# Fitting a helical minibinder to Alistipes thioredoxin

This site on Alistipes thioredoxin posed a mixed chemical problem. A tryptophan and a phenylalanine lay among charged side chains and exposed loop backbone, so a binder had to cover greasy surface without leaving polar groups short of partners.

Target sequence: MKRLLLLTVAAAFVACGQKPAGNSVDSIRSSDGVEVLSFHAKKRCPTCIAIENLTREVVEADFAAQLADSSLVFRVVNISEEEALADKYEVTWSSLLVIRHRKGAERVTDLTESAFANARTNPEKFKAELRAAIRKQLDR

Starting minibinder, 63 residues: SRVEREFLYWYRRFREFARRQSRNLYEFVEFMYELYRQIRDERLQRRFLRNFKRMYLFFARNA

Backbone model:
């Protein structure tokens, strides 16, 4: 009776479901590099939306290679859903941060005020400042 | 409250300034006021006020 013996062998593989503890591939990819954080409140104003959209344009067009290799990460954060993160960076309203992570240390560039000044009235100036800030954080 | 009175003082200043500068800035100041009104935690109100004053001074300095 060949079919009963095959079923017995298959049952032995269920015990191999334990994965190794301490696999840190995600921590390697997320621990060092540059993170661009675009924060927004639950309710949004036109300038808040413009800042996010222009930031997405810059990171996707000018930093595609860095997005692909995870040396740059872009995150859109709803403050009401990520209160601990907003508290960490003392965020009150829509904000734009460019953060260098290096061996657990952080270097924060806060572009919030200049973004609000330029995003709707001088979007090319905003994008140039953002590109420069990202390049500076990548180089250091 | 003291925080509320101080916020209203800076709100009136920033609003008046923004009215003279641009519609976009005026809309932003009114939006920030609406956000402030939703805050009940005094620690967060003080943080809001600090950041609000900083934003006003930035715009005033660069006008």
């Amino acid at each position: 009776m060949k079919r009963l013996l095959l079923l017995t062998v298959a049952a032995a593989f269920v015990a191999c479901g334990q994965k190794p503890a301490g696999n840190s591939v995600d921590s390697i990819r997320s621990s060092d590099g540059v993170e661009v954080l675009s924060f927004h409140a639950k309710k949004r104003c036109p300038t808040c939306i413009a800042i996010e959209n222009l930031t997405r344009e810059v990171v996707e067009a000018d930093f595609a290679a860095q997005l692909a290799d995870s040396s740059l990460v872009f995150r859109v954060v709803n403050i009401s859903e990520e209160e601990a993160l907003a508290d960490k960076y003392e965020v009150t309203w829509s904000s734009l941060l460019v953060i260098r992570h290096r061996k657990g240390a952080e270097r924060v560039t806060d572009l919030t005020e200049s973004a609000f000044a330029n995003a709707r009235t001088n979007p090319e100036k905003f994008k140039a400042e953002l590109r420069a800030a990202i390049r500076k954080q990548l180089d250091r | 409250s003291r925080v509320e009175r101080e916020f209203l003082y800076w709100y009136r200043r920033f609003r008046e300034f923004a009215r003279r500068q641009s519609r976009n800035l005026y809309e932003f100041v009114e939006f920030m006021y609406e956000l402030y009104r939703q805050i009940r935690d005094e620690r967060l109100q003080r943080r809001f006020l600090r950041n609000f004053k900083r934003m006003y001074l930035f715009f005033a300095r660069n006008a």

All structures were computed, and each change in binding reflects how a predictive model judged the interface rather than a measurement. Each mutant carried one swap in the binder and was compared with the incumbent, the best design up to that point.

## Helix 2 and the surface facing it

The M32L mutant seemed, in the prediction, to bind far more strongly than the starting design. Both side chains rested against the target's W93 from helix 2, and the binder's R47 picked up a contact with target D87. Leucine is branched and less flexible than methionine, so it may have fitted the tryptophan better, although the contacts hardly explain so large a gain. M32L became the incumbent.

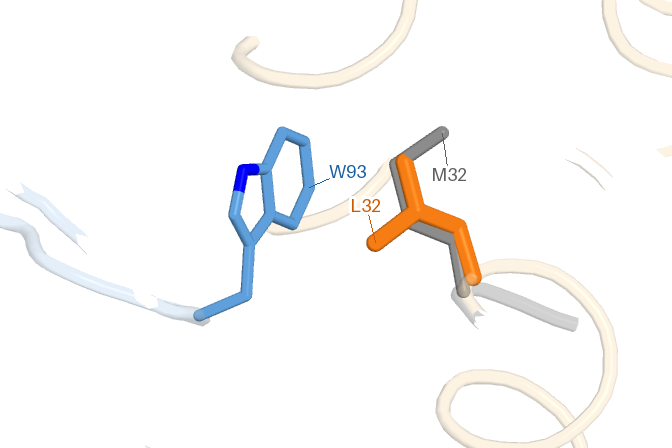
M32L beside target W93, with the old side chain in gray, the new one in orange and the target in blue. Only one of the repeated predictions is pictured each time, with dashes for its possible hydrogen bonds; only those that persist from model to model count as bonds in the text.

With F31Y, the binder was predicted to hold the target more firmly. The ring still lay along the target's K43, R44 and C45, and its new hydroxyl formed a hydrogen bond to the K43 backbone. Adding a polar anchor while preserving the ring's fit probably accounted for the gain. The swap was carried forward.

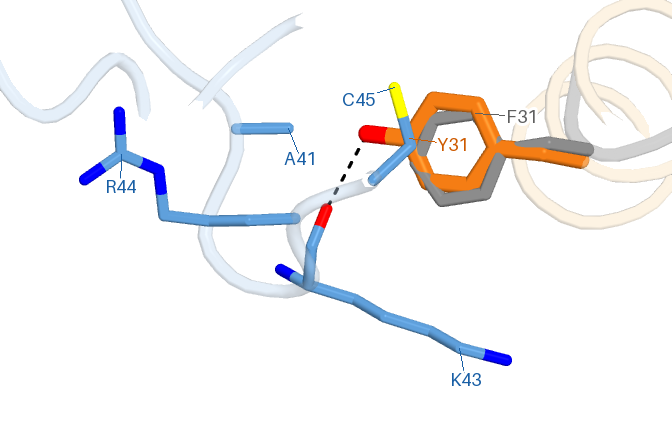
F31Y with target residues A41, K43, R44 and C45.

The N24E mutant was classed as neutral for predicted affinity. Asparagine only grazed the target's R120 in the incumbent, whereas glutamate leaned against it. The charges were complementary, but no salt bridge formed, which may be why closer contact brought no benefit. N24 stayed.

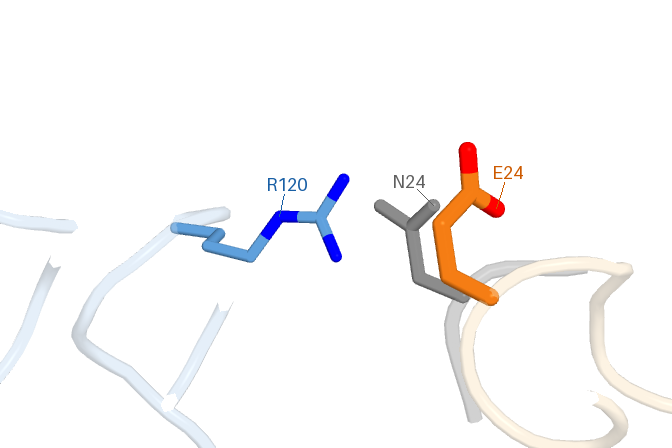
N24E near target R120.

## Along helix 3

The F48Y swap compromised predicted affinity. Tyrosine kept phenylalanine's contacts with the target's T92 and W93 and added a hydrogen bond to the T92 backbone. A hydroxyl must give up water to enter an interface, and this bond perhaps failed to repay that cost. The incumbent kept F48.

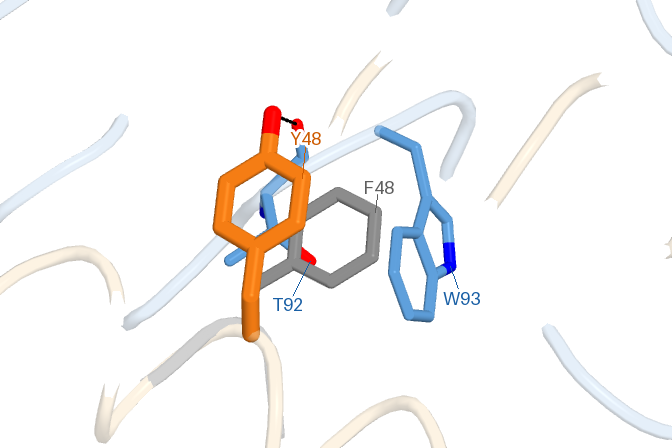
F48Y beside target T92 and W93.

The R50L mutant appeared to bind about as strongly as the incumbent in the model. Arginine had formed a salt bridge with the target's E90, while leucine found no lasting partner. Exposed ion pairs compete with water and often contribute little, a plausible reading here. The swap was not kept.

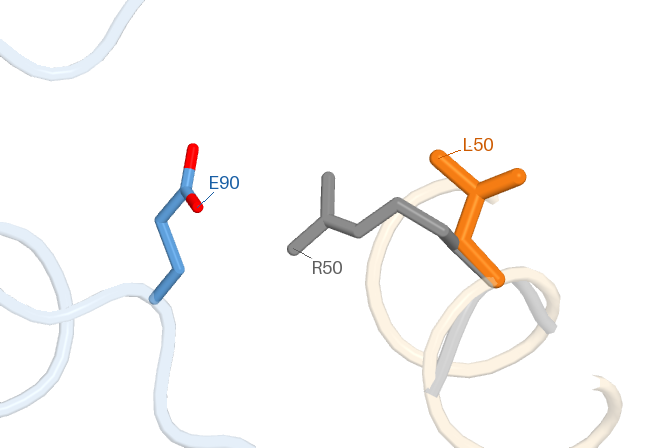
R50L near target E90.

With M55Y, the modelled binder held the target far less firmly. Methionine sat among the target's W93, E113 and F116. Tyrosine touched these and T112 as well, and the binder's R47 gained a hydrogen bond to the backbone of target V91. Despite the extra contacts, a rigid, bulky ring probably suited this space less well than a pliable chain. M55 stayed.

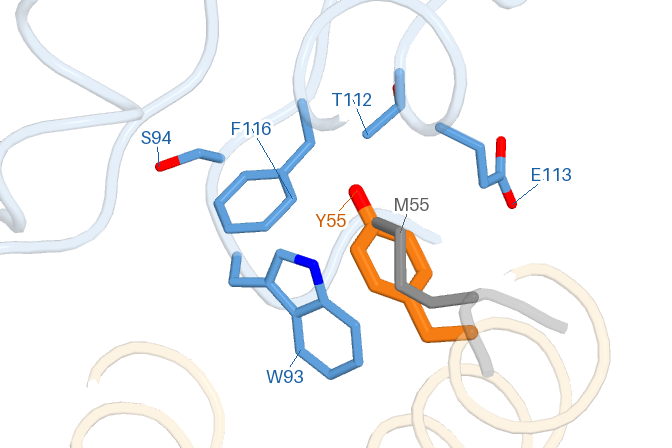
M55Y among target W93, S94, T112, E113 and F116.

## Around the target's W93 and F116

F28I fell in the affinity-enhancing class, as computed. On helix 2, phenylalanine had touched the target's C45 and F116; isoleucine kept F116 and met T47 in place of C45. A smaller, branched side chain may have settled more easily there. F28I joined M32L+F31Y in the incumbent.

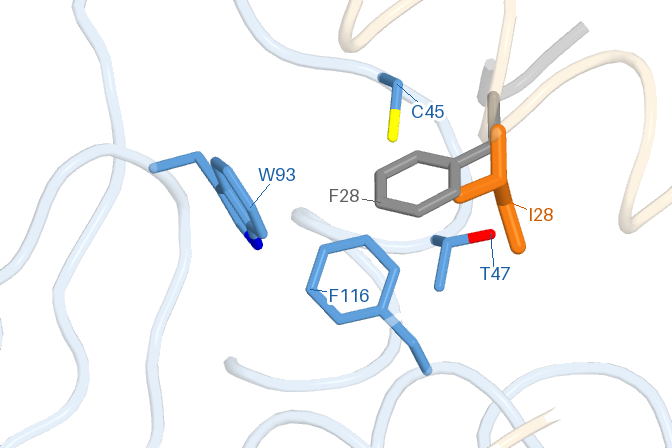
F28I with target C45, T47, W93 and F116.

The L32Y swap reduced predicted affinity. Tyrosine reached the target's F116 as well as W93. Elsewhere, binder Y31 met target C48, binder R47 traded its close fit against target D87 for a hydrogen bond to the V91 backbone, and binder R54 stopped resting on target E113. The new hydroxyl had no evident bonding partner and may have been costly between the aromatic rings. L32 was retained.

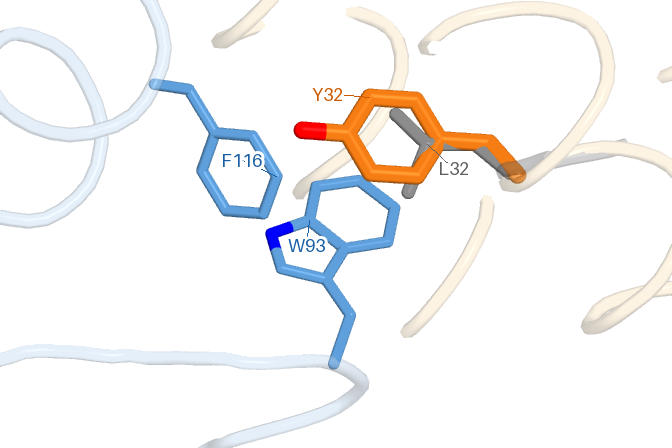
L32Y beside target W93 and F116.

By the model's estimate, the M55R mutant bound far less strongly than the incumbent. Arginine touched the target's W93, T112 and E113 and formed a salt bridge with E113, but both it and binder F59 lost contact with target F116. Binder R54 also eased away from E113, while binder N24 reached target T121 and binder R47 bonded to the target's V91 backbone. The added polar interactions apparently could not replace methionine's nonpolar fit, and the swap was dropped.

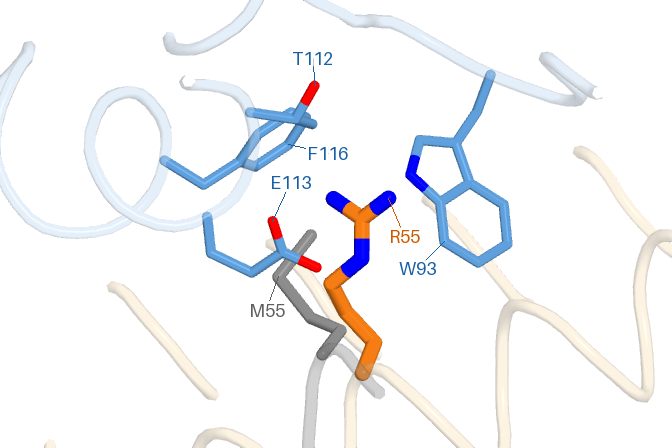
M55R among target W93, T112, E113 and F116.

## The charged rim

With E34Q, the binder was expected to hold the target just as firmly. Glutamate on helix 2 had formed a salt bridge with the target's K43, which neutral glutamine merely brushed. That pairing therefore seemed dispensable. The incumbent was unchanged.

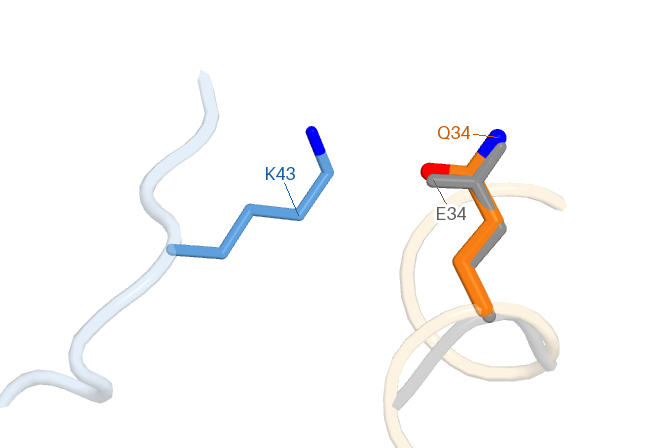
E34Q near target K43.

R54K was classed as affinity-neutral in the prediction. From helix 3, arginine had paired with the target's D110 and E113. Lysine kept the D110 bridge and still lay against E113, so a positive charge of either shape appeared adequate. R54 stayed.

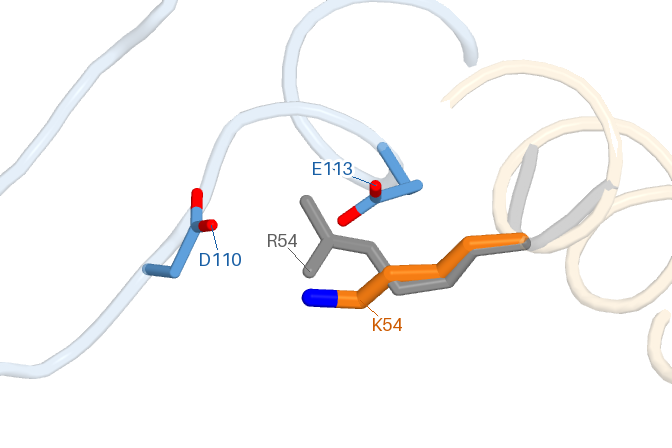
R54K with target D110 and E113.

The R47V swap spared predicted affinity. Valine on helix 3 preserved contact with the target's E90 and T92 but lost D87, salt bridge included. As at binder positions 34 and 50, an individual ion pair seemed to matter little. The incumbent kept R47.

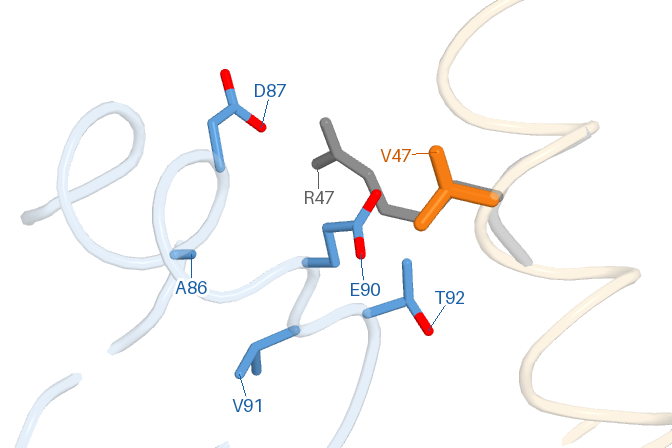
R47V with target A86, D87, E90, V91 and T92.

## The aromatic patch and its edge

The L32F mutant seemed to bind about as strongly as the incumbent, by the computed ranking. Phenylalanine touched the target's F116 in addition to W93, while binder Y31 gained target C48 and binder L35 lost target A41. Since this ring was tolerated, tyrosine's earlier penalty more likely came from its hydroxyl than from its bulk. Leucine remained.

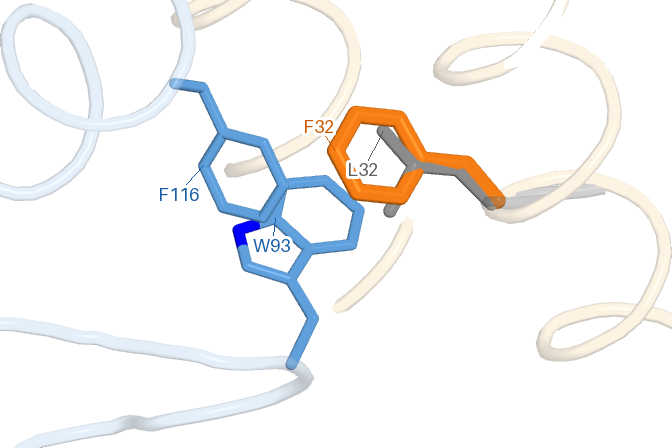
L32F beside target W93 and F116.

With I28T, the binder's predicted hold was about as firm as before. Threonine kept the target's F116 but let go of T47, while binder N24 formed a hydrogen bond to T47 and settled against target R120. Threonine shares isoleucine's branching next to the backbone, so compact shape may have mattered most, though N24 could also have compensated. I28 stayed.

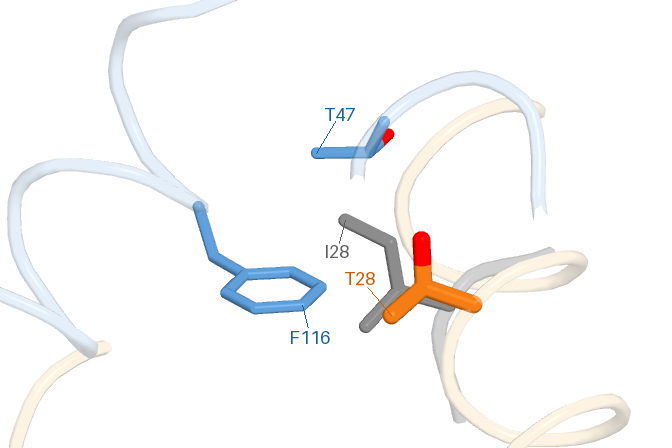
I28T with target T47 and F116.

N24Q landed in the neutral class for modelled affinity. Asparagine had skimmed the target's T47, F116, R120 and T121, and the longer glutamine made fuller contact with R120. As with glutamate, reaching that arginine seemed to add little, and the swap was set aside.

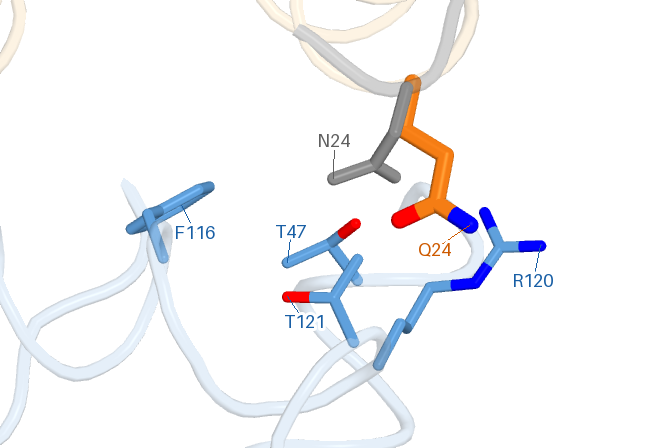
N24Q near target T47, F116, R120 and T121.

The M55Y swap, now made on the incumbent carrying I28, severely compromised predicted affinity. Tyrosine retained methionine's contacts with the target's W93, E113 and F116, but binder R54 no longer lay against target E113, and binder F58 lost target S114. The ring may have displaced its neighbors on helix 3. A large penalty in both backgrounds suggested a poor fit at position 55 itself, and methionine stayed.

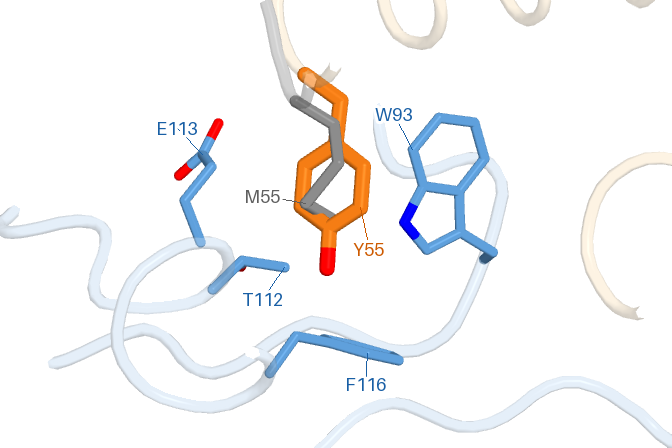
M55Y among target W93, T112, E113 and F116.

## The interface as a whole

The best design was F28I+F31Y+M32L, which ranked far above the start in predicted binding and had a confidently modelled interface.

Final sequence: SRVEREFLYWYRRFREFARRQSRNLYEIVEYLYELYRQIRDERLQRRFLRNFKRMYLFFARNA

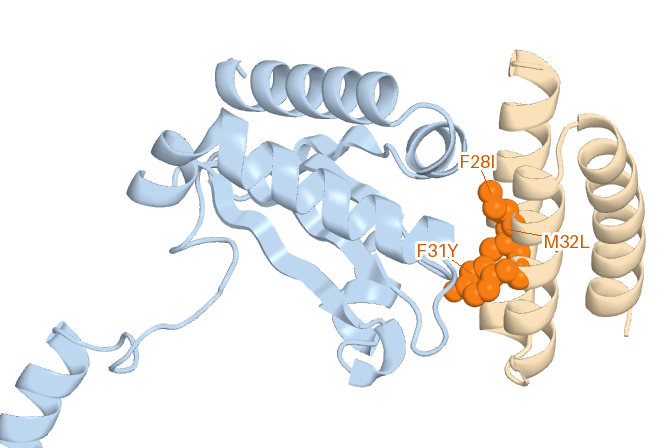
The final complex, with the target in pale blue, the binder in pale orange and the side chains that differ from the start as orange spheres.

The predictions favored a well-fitted nonpolar cover for the target's aromatic residues: binder L32, F48, F52 and M55 against W93, and I28, M55 and F59 against F116. Position 32 did best with leucine or phenylalanine, position 28 with a compact branched residue, and position 55 with flexible methionine. Position 31 preferred tyrosine, whose hydroxyl reached the target's K43 backbone. Binder N51 supplied hydrogen bonds to target E90 and T92, but like F52 and F59 it was never varied, so its importance remained an inference.

The binder's rim was more forgiving, with positions 24, 34, 47, 50 and 54 tolerating the swaps tried one at a time. The models argued against tyrosine at 32 or 48, and most strongly against tyrosine or arginine at 55, even where such a swap added a hydrogen bond or a salt bridge.